# Tuning a minibinder against a bacterial amidase

The target was an N-acetylmuramoyl-L-alanine amidase from the Patescibacteria group, a member of an enzyme family that cleaves cell-wall peptidoglycan. Its site for the 63-residue minibinder consisted of a tyrosine-bearing helix and neighboring loops. Every structure and binding outcome here was computed, not measured.

Target sequence: MSDGFQRSSGRSINAIIIHSSYDALGNDPFDVDGLVKEYESYGVSAHYLVDRGGTIYRLVEDKNIAYHAGVSSLPDGRTNVNELSIGIELMNTKDGNFTEKQYEALNELISHIKGKYKIKYVLGHNQIASGRKDDPWNFDWKKID

Starting binder: DNNYIESLGYEVVREGDKRYLYVYFRVVIDGEVKYIRPKREIDTDNIPAEIEKMMFVAELLHL

The two are predicted to dock like this:
Amino acid sequence: MSDGFQRSSGRSINAIIIHSSYDALGNDPFDVDGLVKEYESYGVSAHYLVDRGGTIYRLVEDKNIAYHAGVSSLPDGRTNVNELSIGIELMNTKDGNFTEKQYEALNELISHIKGKYKIKYVLGHNQIASGRKDDPWNFDWKKID
Amino acid sequence: DNNYIESLGYEVVREGDKRYLYVYFRVVIDGEVKYIRPKREIDTDNIPAEIEKMMFVAELLHL
Repeated sequence: MSDGFQRSSGRSINAIIIHSSYDALGNDPFDVDGLVKEYESYGVSAHYLVDRGGTIYRLVEDKNIAYHAGVSSLPDGRTNVNELSIGIELMNTKDGNFTEKQYEALNELISHIKGKYKIKYVLGHNQIASGRKDDPWNFDWKKID
Repeated sequence: DNNYIESLGYEVVREGDKRYLYVYFRVVIDGEVKYIRPKREIDTDNIPAEIEKMMFVAELLHL
């Protein structure tokens, strides 16, 4: 990523925020490079992107602050959510379903992050920005260990 | 309650054989104001339609 993040030498990471998006400007909604270019152009990002086949791409290093949460708050009232969290983007359309490979990849990624950091929350974007954001679309929370 | 994204203006810039549309957006969320200037390669003269597409993306993304 060349934009949409801020360098940091260290921070407390207490939350994982799950998102969905797709490349809305190109010919293939699931084009990884297209979505990454779209993010850069709009000044946003995520730490990890999970494509339809379950491949995990690291867009921003864990130590750095990715601009993924926007105006939001955690259940405990803290509002600098970008600084406090890891953002994970799963590619989907608004009417689509996440693939089984995406859930497998996400579970492995969540487990890895929980092994490195003291994670208090695993939330959807819609849960930290209620009324403003509706992603992750059609996400089945029962599939998260 | 007064959350909105507003198009403030645009530029069409030629870079080599390609044309790019830059749109200036003002994003207002819970009293916080942010300005963004995304770009998109275009091959049409229907600028209003392209601005509408870029507005849709601004509403979709994590702003």

Initially, the binder's C-terminal helix lay across target A24, L25, Y42 and W137. Binder I36 and P38 also met Y42, while binder I29 reached target V71 and R132. Each mutant was built on and compared with the reference, the best design up to that point.

## K39R+L60E

Binder K39 made a backbone hydrogen bond to target S41, while helical L60 lay against target Y22 and W137 and bonded through its backbone to K133. Predicted binding by the mutant trailed that of the reference, and no reliable pose emerged. A carboxylate probably suited those aromatic neighbors poorly, although K39R may have contributed.

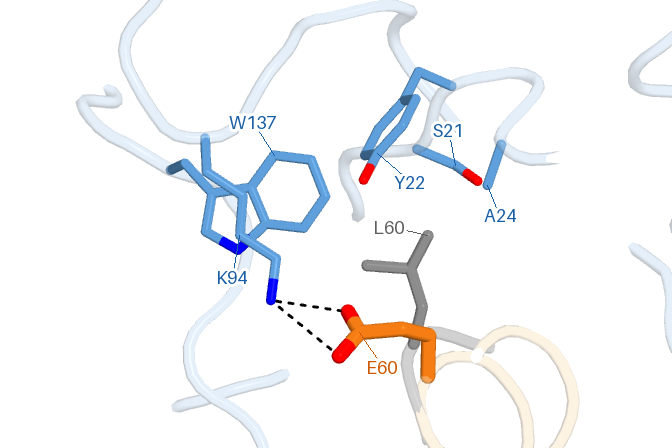
L60E near target Y22 and W137, with the old side chain gray, the new one orange and target residues blue. The close-ups each come from a single predicted structure, whose polar contacts are dashed; the text counts only contacts that most of the models share.

## I29V+D30E+K39V+H62F

Binder I29, on a strand, touched target V71 and R132; loop residue D30 touched V71; and K39 bonded to S41. Binder H62 sat among target H19, H68 and H125, hydrogen-bonding to E89. The modelled interaction was strengthened, and this mutant became the reference.

F62 lay instead against target Y42 and V44, and its backbone bonded to R132, a link binder L63 lost. V29 and E30 kept their partners, binder E32 joined them at V71, and V39 only grazed S41. The phenyl ring plausibly suited its hydrophobic surroundings, but no mutation was tested alone.

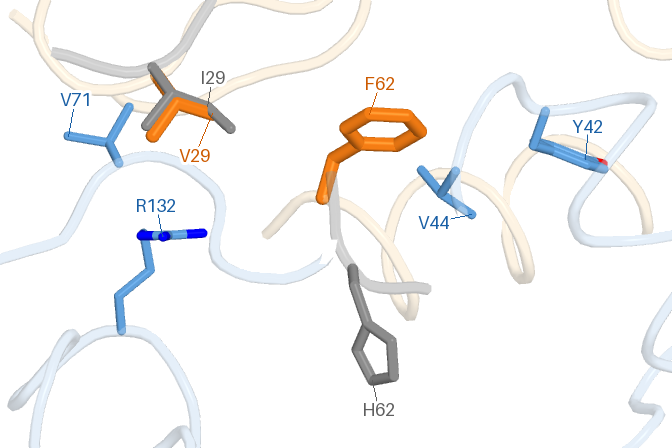
H62F and I29V with target Y42, V44, V71 and R132, the old binder superposed on the new pose.

## E32D+R37D+R40L+K53L

Binder E32 contacted target V71, and R40, on a strand, lay against target L25 and hydrogen-bonded to its backbone. R37 and K53 merely brushed target S41 and L25, respectively. With these mutations in place, predicted binding was far weaker than for the reference, and the complex could not be placed with confidence. Losing three positive charges, including both potential side-chain donors near L25, may have been responsible.

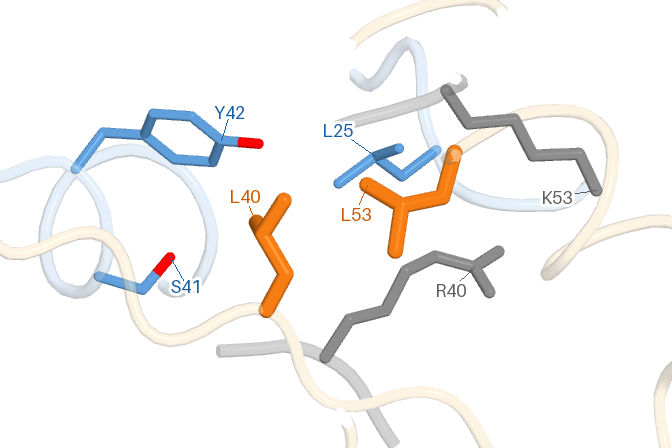
R40L and K53L near target L25, S41 and Y42, the mutant superposed on the earlier pose.

## V29R+R40Q+F56L+V57T

Binder V29 touched target V71 and R132, and R40 bonded to L25. On the helix, F56 met target A24, and V57 met L25, E38 and Y42. Under these mutations, the computed interface became weaker.

R29 left V71 and put its positive charge beside R132, while polar T57 lost L25; either could explain the decline. L56 kept A24, and Q40 touched L25 without the hydrogen bond. New contacts from binder K53 to the L25 backbone and binder N3 to R132 evidently did not compensate.

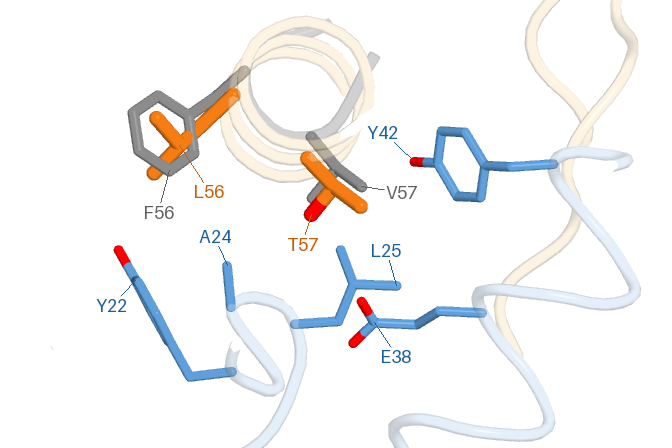
V57T and F56L beside target A24, L25, E38 and Y42.

## V29Y

This mutation put an aromatic ring where binder V29 met target V71 and R132. The takeaway was that predicted binding deteriorated sharply. Y29 kept both partners and even hydrogen-bonded to R132, but binder E32 lost V71, and L60 lost target Y22 and W137. The larger side chain probably shifted the binder, trading hydrophobic packing for a polar contact.

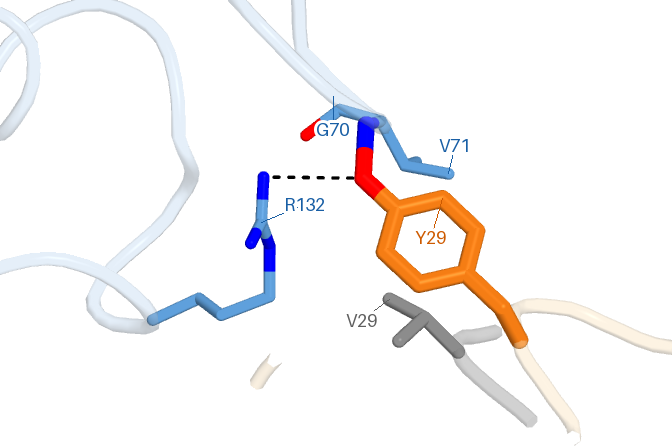
V29Y beside target V71 and R132.

## E30D+F56D

Binder E30 rested against target V71, and F56 against A24. The mutant seemed, in the model, to bind far less strongly than the reference. D30 still reached V71, but D56 had no persistent partner, and binder L61 lost target V44. Replacing a hydrophobic ring with a charge probably loosened the helix's hold, though the shorter acid at 30 may also have mattered.

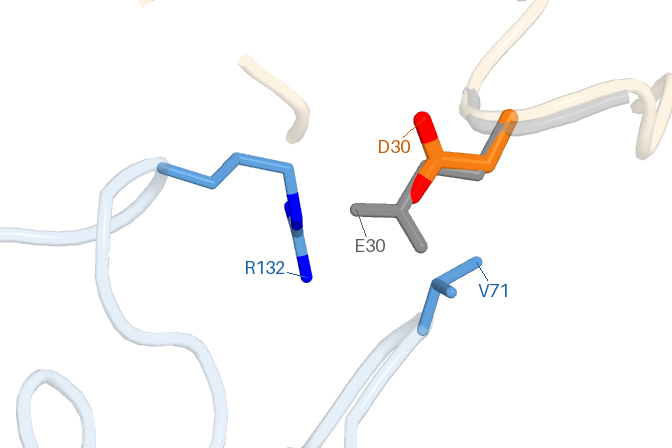
E30D beside target V71 and R132.

## R40T

Binder R40 lay along target L25 and donated a hydrogen bond to its backbone. Predicted binding by the mutant far surpassed that of the reference, which it replaced.

T40 hardly reached L25, and binder K53 took over the hydrogen bond. Threonine favors strands, and its small size may have made room for the lysine. That handover had also occurred in the weaker mutant containing R40Q, so it was no guarantee of improvement.

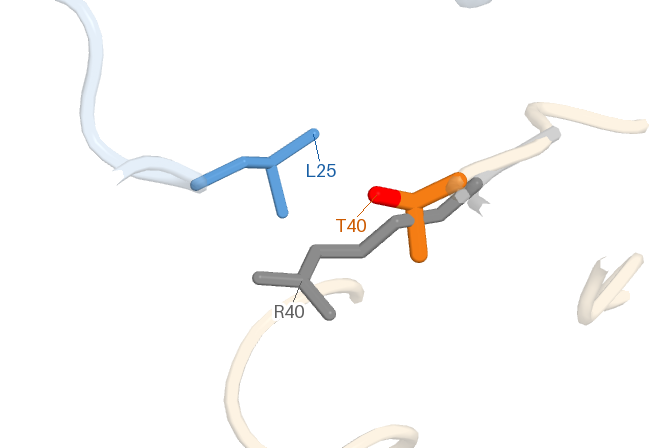
R40T beside target L25.

## E30T

Binder E30 sat in the loop against target V71. In the mutant, the predicted interaction was greatly weakened, leaving no trustworthy pose. Threonine lacks glutamate's reach and negative charge, both plausibly useful with target R132 nearby.

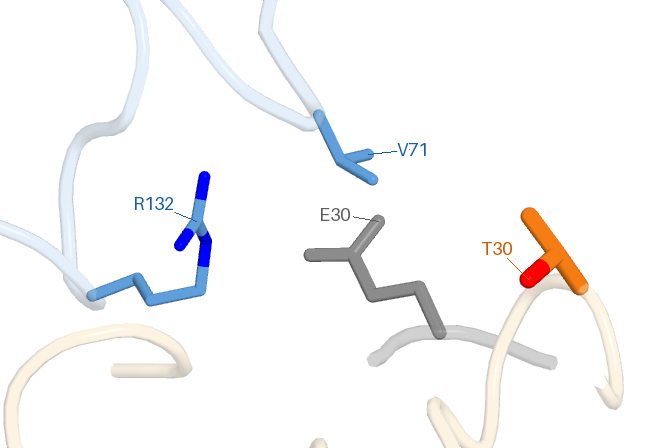
E30T near target V71 and R132, the mutant superposed on the earlier pose.

## E30D+R37K+P38A+L60E

Binder E30 touched target V71, R37 skimmed S41, and loop residue P38 lay against S41 and Y42. L60 met target Y22, W137 and K133. With these mutations in place, computed binding was much weaker than for the reference, and the docking was uncertain. Glutamate beside the aromatic pair was again a suspect, as was losing proline's rigidity, but their effects could not be separated.

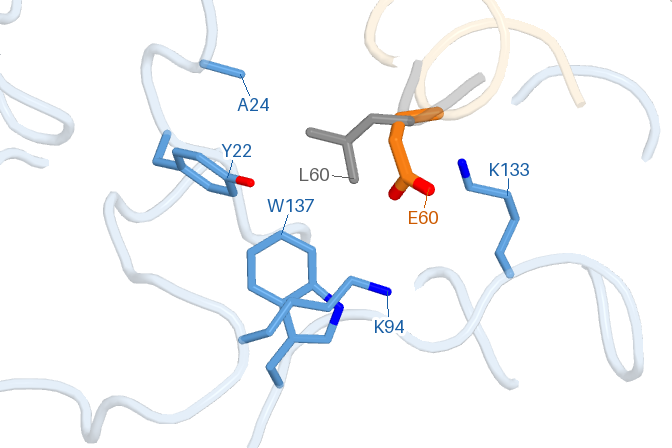
L60E among target Y22, K94, K133 and W137.

## L60F+L61F

Binder L60 contacted target Y22, W137 and K133, while L61 lay against Y42 and V44. Under this pair, the predicted interface became neither appreciably stronger nor weaker, and the reference stayed.

F61 added target E38 and Y39, while F60 exchanged Y22 for S21. Binder K53 lost its bond to L25, and V57 lost a contact with A24. Gains and losses may have cancelled.

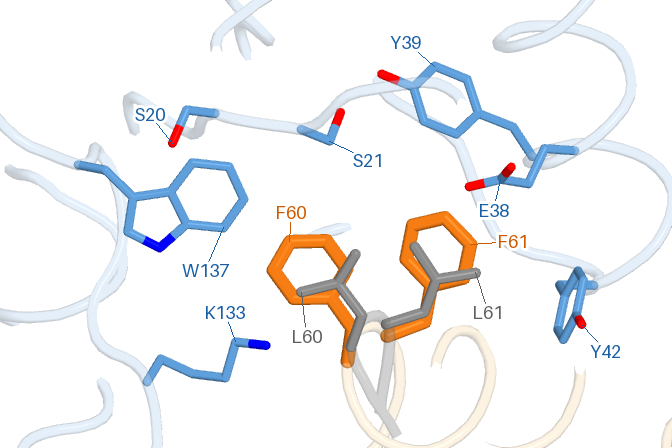
L61F and L60F among target S21, E38, Y39, Y42 and W137.

## P38G

Binder P38 set its ring against target S41 and Y42. Here the prediction was that binding deteriorated badly. G38 made only glancing contact with either, and binder L60 lost target W137, although V39 gained a backbone bond to S41. Glycine probably cost both packing surface and loop stiffness.

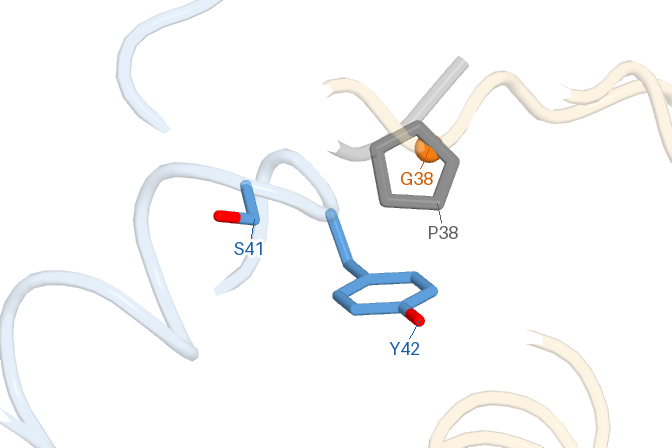
P38G beside target S41 and Y42.

## L61A

This mutation trimmed binder L61, which rested against target Y42 and V44. The mutant appeared in the prediction to bind less strongly than the reference. A61 lost both partners and only brushed target K133, and binder K53's bond to L25 disappeared. A methyl group was presumably too small to cover this hydrophobic patch.

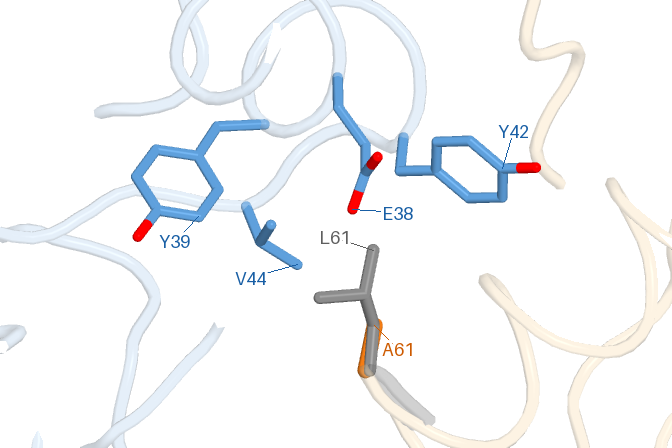
L61A near target Y39, Y42 and V44.

## P38Y

Tyrosine replaced binder P38 against target S41 and Y42. Modelled binding by the mutant fell far behind that of the reference.

Y38 kept both partners, binder F25 reached Y42, and V39 bonded to the S41 backbone. However, binder F56 lost target A24, and L60 lost Y22 and W137. Since glycine had also pulled L60 from W137, proline's shape probably helped seat the helix.

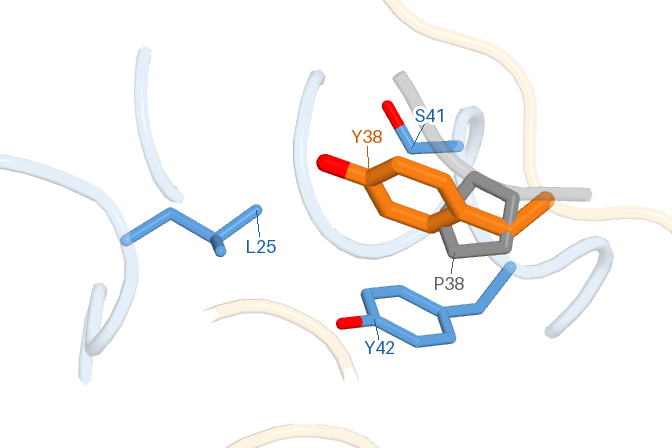
P38Y beside target L25, S41 and Y42.

## V57Y+L63N

Binder V57 nestled among target A24, L25, E38 and Y42, while terminal L63 lightly touched R132 and K133. The computed interaction was severely weakened, with no dependable binding mode. Tyrosine was probably too bulky for valine's niche, though L63N could not be cleared.

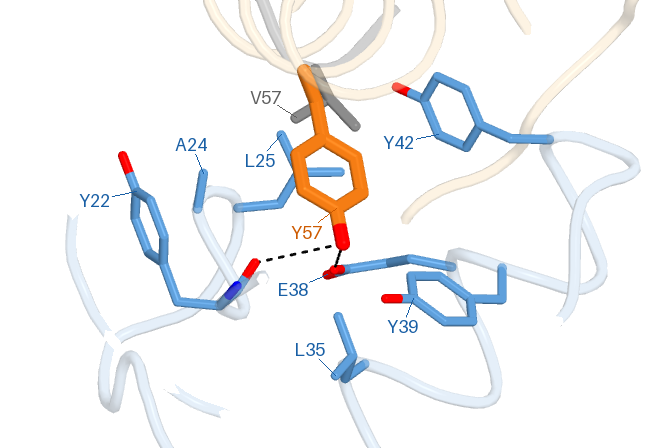
V57Y among target A24, L25, E38 and Y42.

## E30Q+F56A+V57S+L61V

Binder E30 met target V71, while helical F56, V57 and L61 together covered target A24, L25, E38, Y42 and V44. With these mutations in place, predicted binding was far weaker than for the reference, and no convincing complex formed. Shrinking three hydrophobic side chains while neutralizing E30 probably removed too much of the interface.

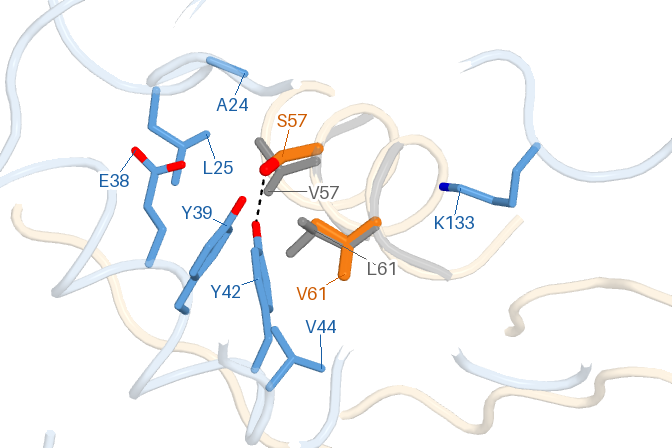
V57S and L61V near target L25, E38, Y42 and V44.

## M55K+L61F

Binder M55, on the helix, had no lasting target contact, and L61 touched target Y42 and V44. Under these mutations, the modelled interface became stronger, making this mutant the reference.

F61 again extended to target E38 and Y39. This time L60 was retained and K53 kept its bond to L25, though V57 lost E38. The ring's wider coverage was the likely benefit, since K55 stayed off the target, but an indirect contribution from M55K remained possible.

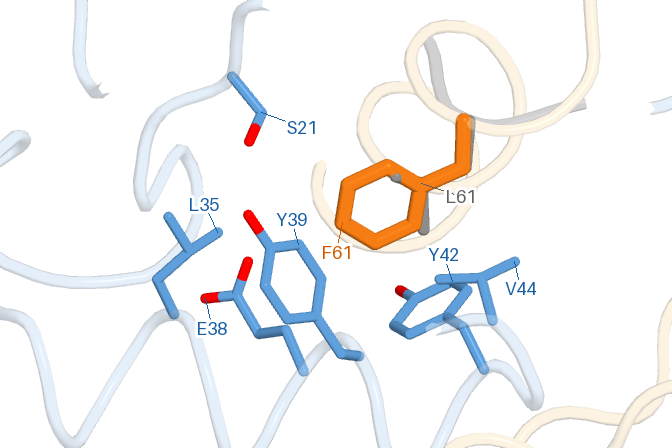
L61F among target E38, Y39, Y42 and V44.

## What the target wanted

That last mutant, I29V+D30E+K39V+R40T+M55K+L61F+H62F relative to the start, was the best overall. It had a confidently modelled interface and far better predicted binding than the starting design.

Final binder: DNNYIESLGYEVVREGDKRYLYVYFRVVVEGEVKYIRPVTEIDTDNIPAEIEKMKFVAELFFL

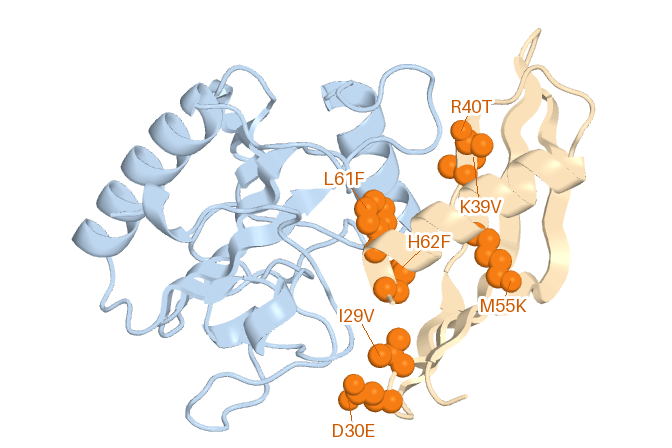
The final complex, with the target pale blue, the binder pale orange and side chains differing from the start as orange spheres.

The predictions favored hydrophobic coverage of target Y42 and its neighbors. Binder I36, P38, V57, A58, F61 and F62 surrounded that tyrosine, and M54 bonded to it through the backbone. Position 38 preferred proline, 57 apparently suited compact valine, and 61 and 62 accommodated aromatic rings. Binder F56 and L60 extended the nonpolar surface to target A24, Y22 and W137.

At the edges, the models favored a small hydrophobe at binder 29 against target V71, and glutamate at 30, which formed a salt bridge with R132 in the final complex. They also favored threonine over arginine at 40, with binder K53 bonding to the target L25 backbone.

The predictions argued against tyrosine at binder 29, glycine or tyrosine at 38, threonine at 30 and alanine at 61. With less certainty, because the mutations came in combinations, they also disfavored positive charge at 29, acids at 56 or 60, and polar or bulky residues at 57.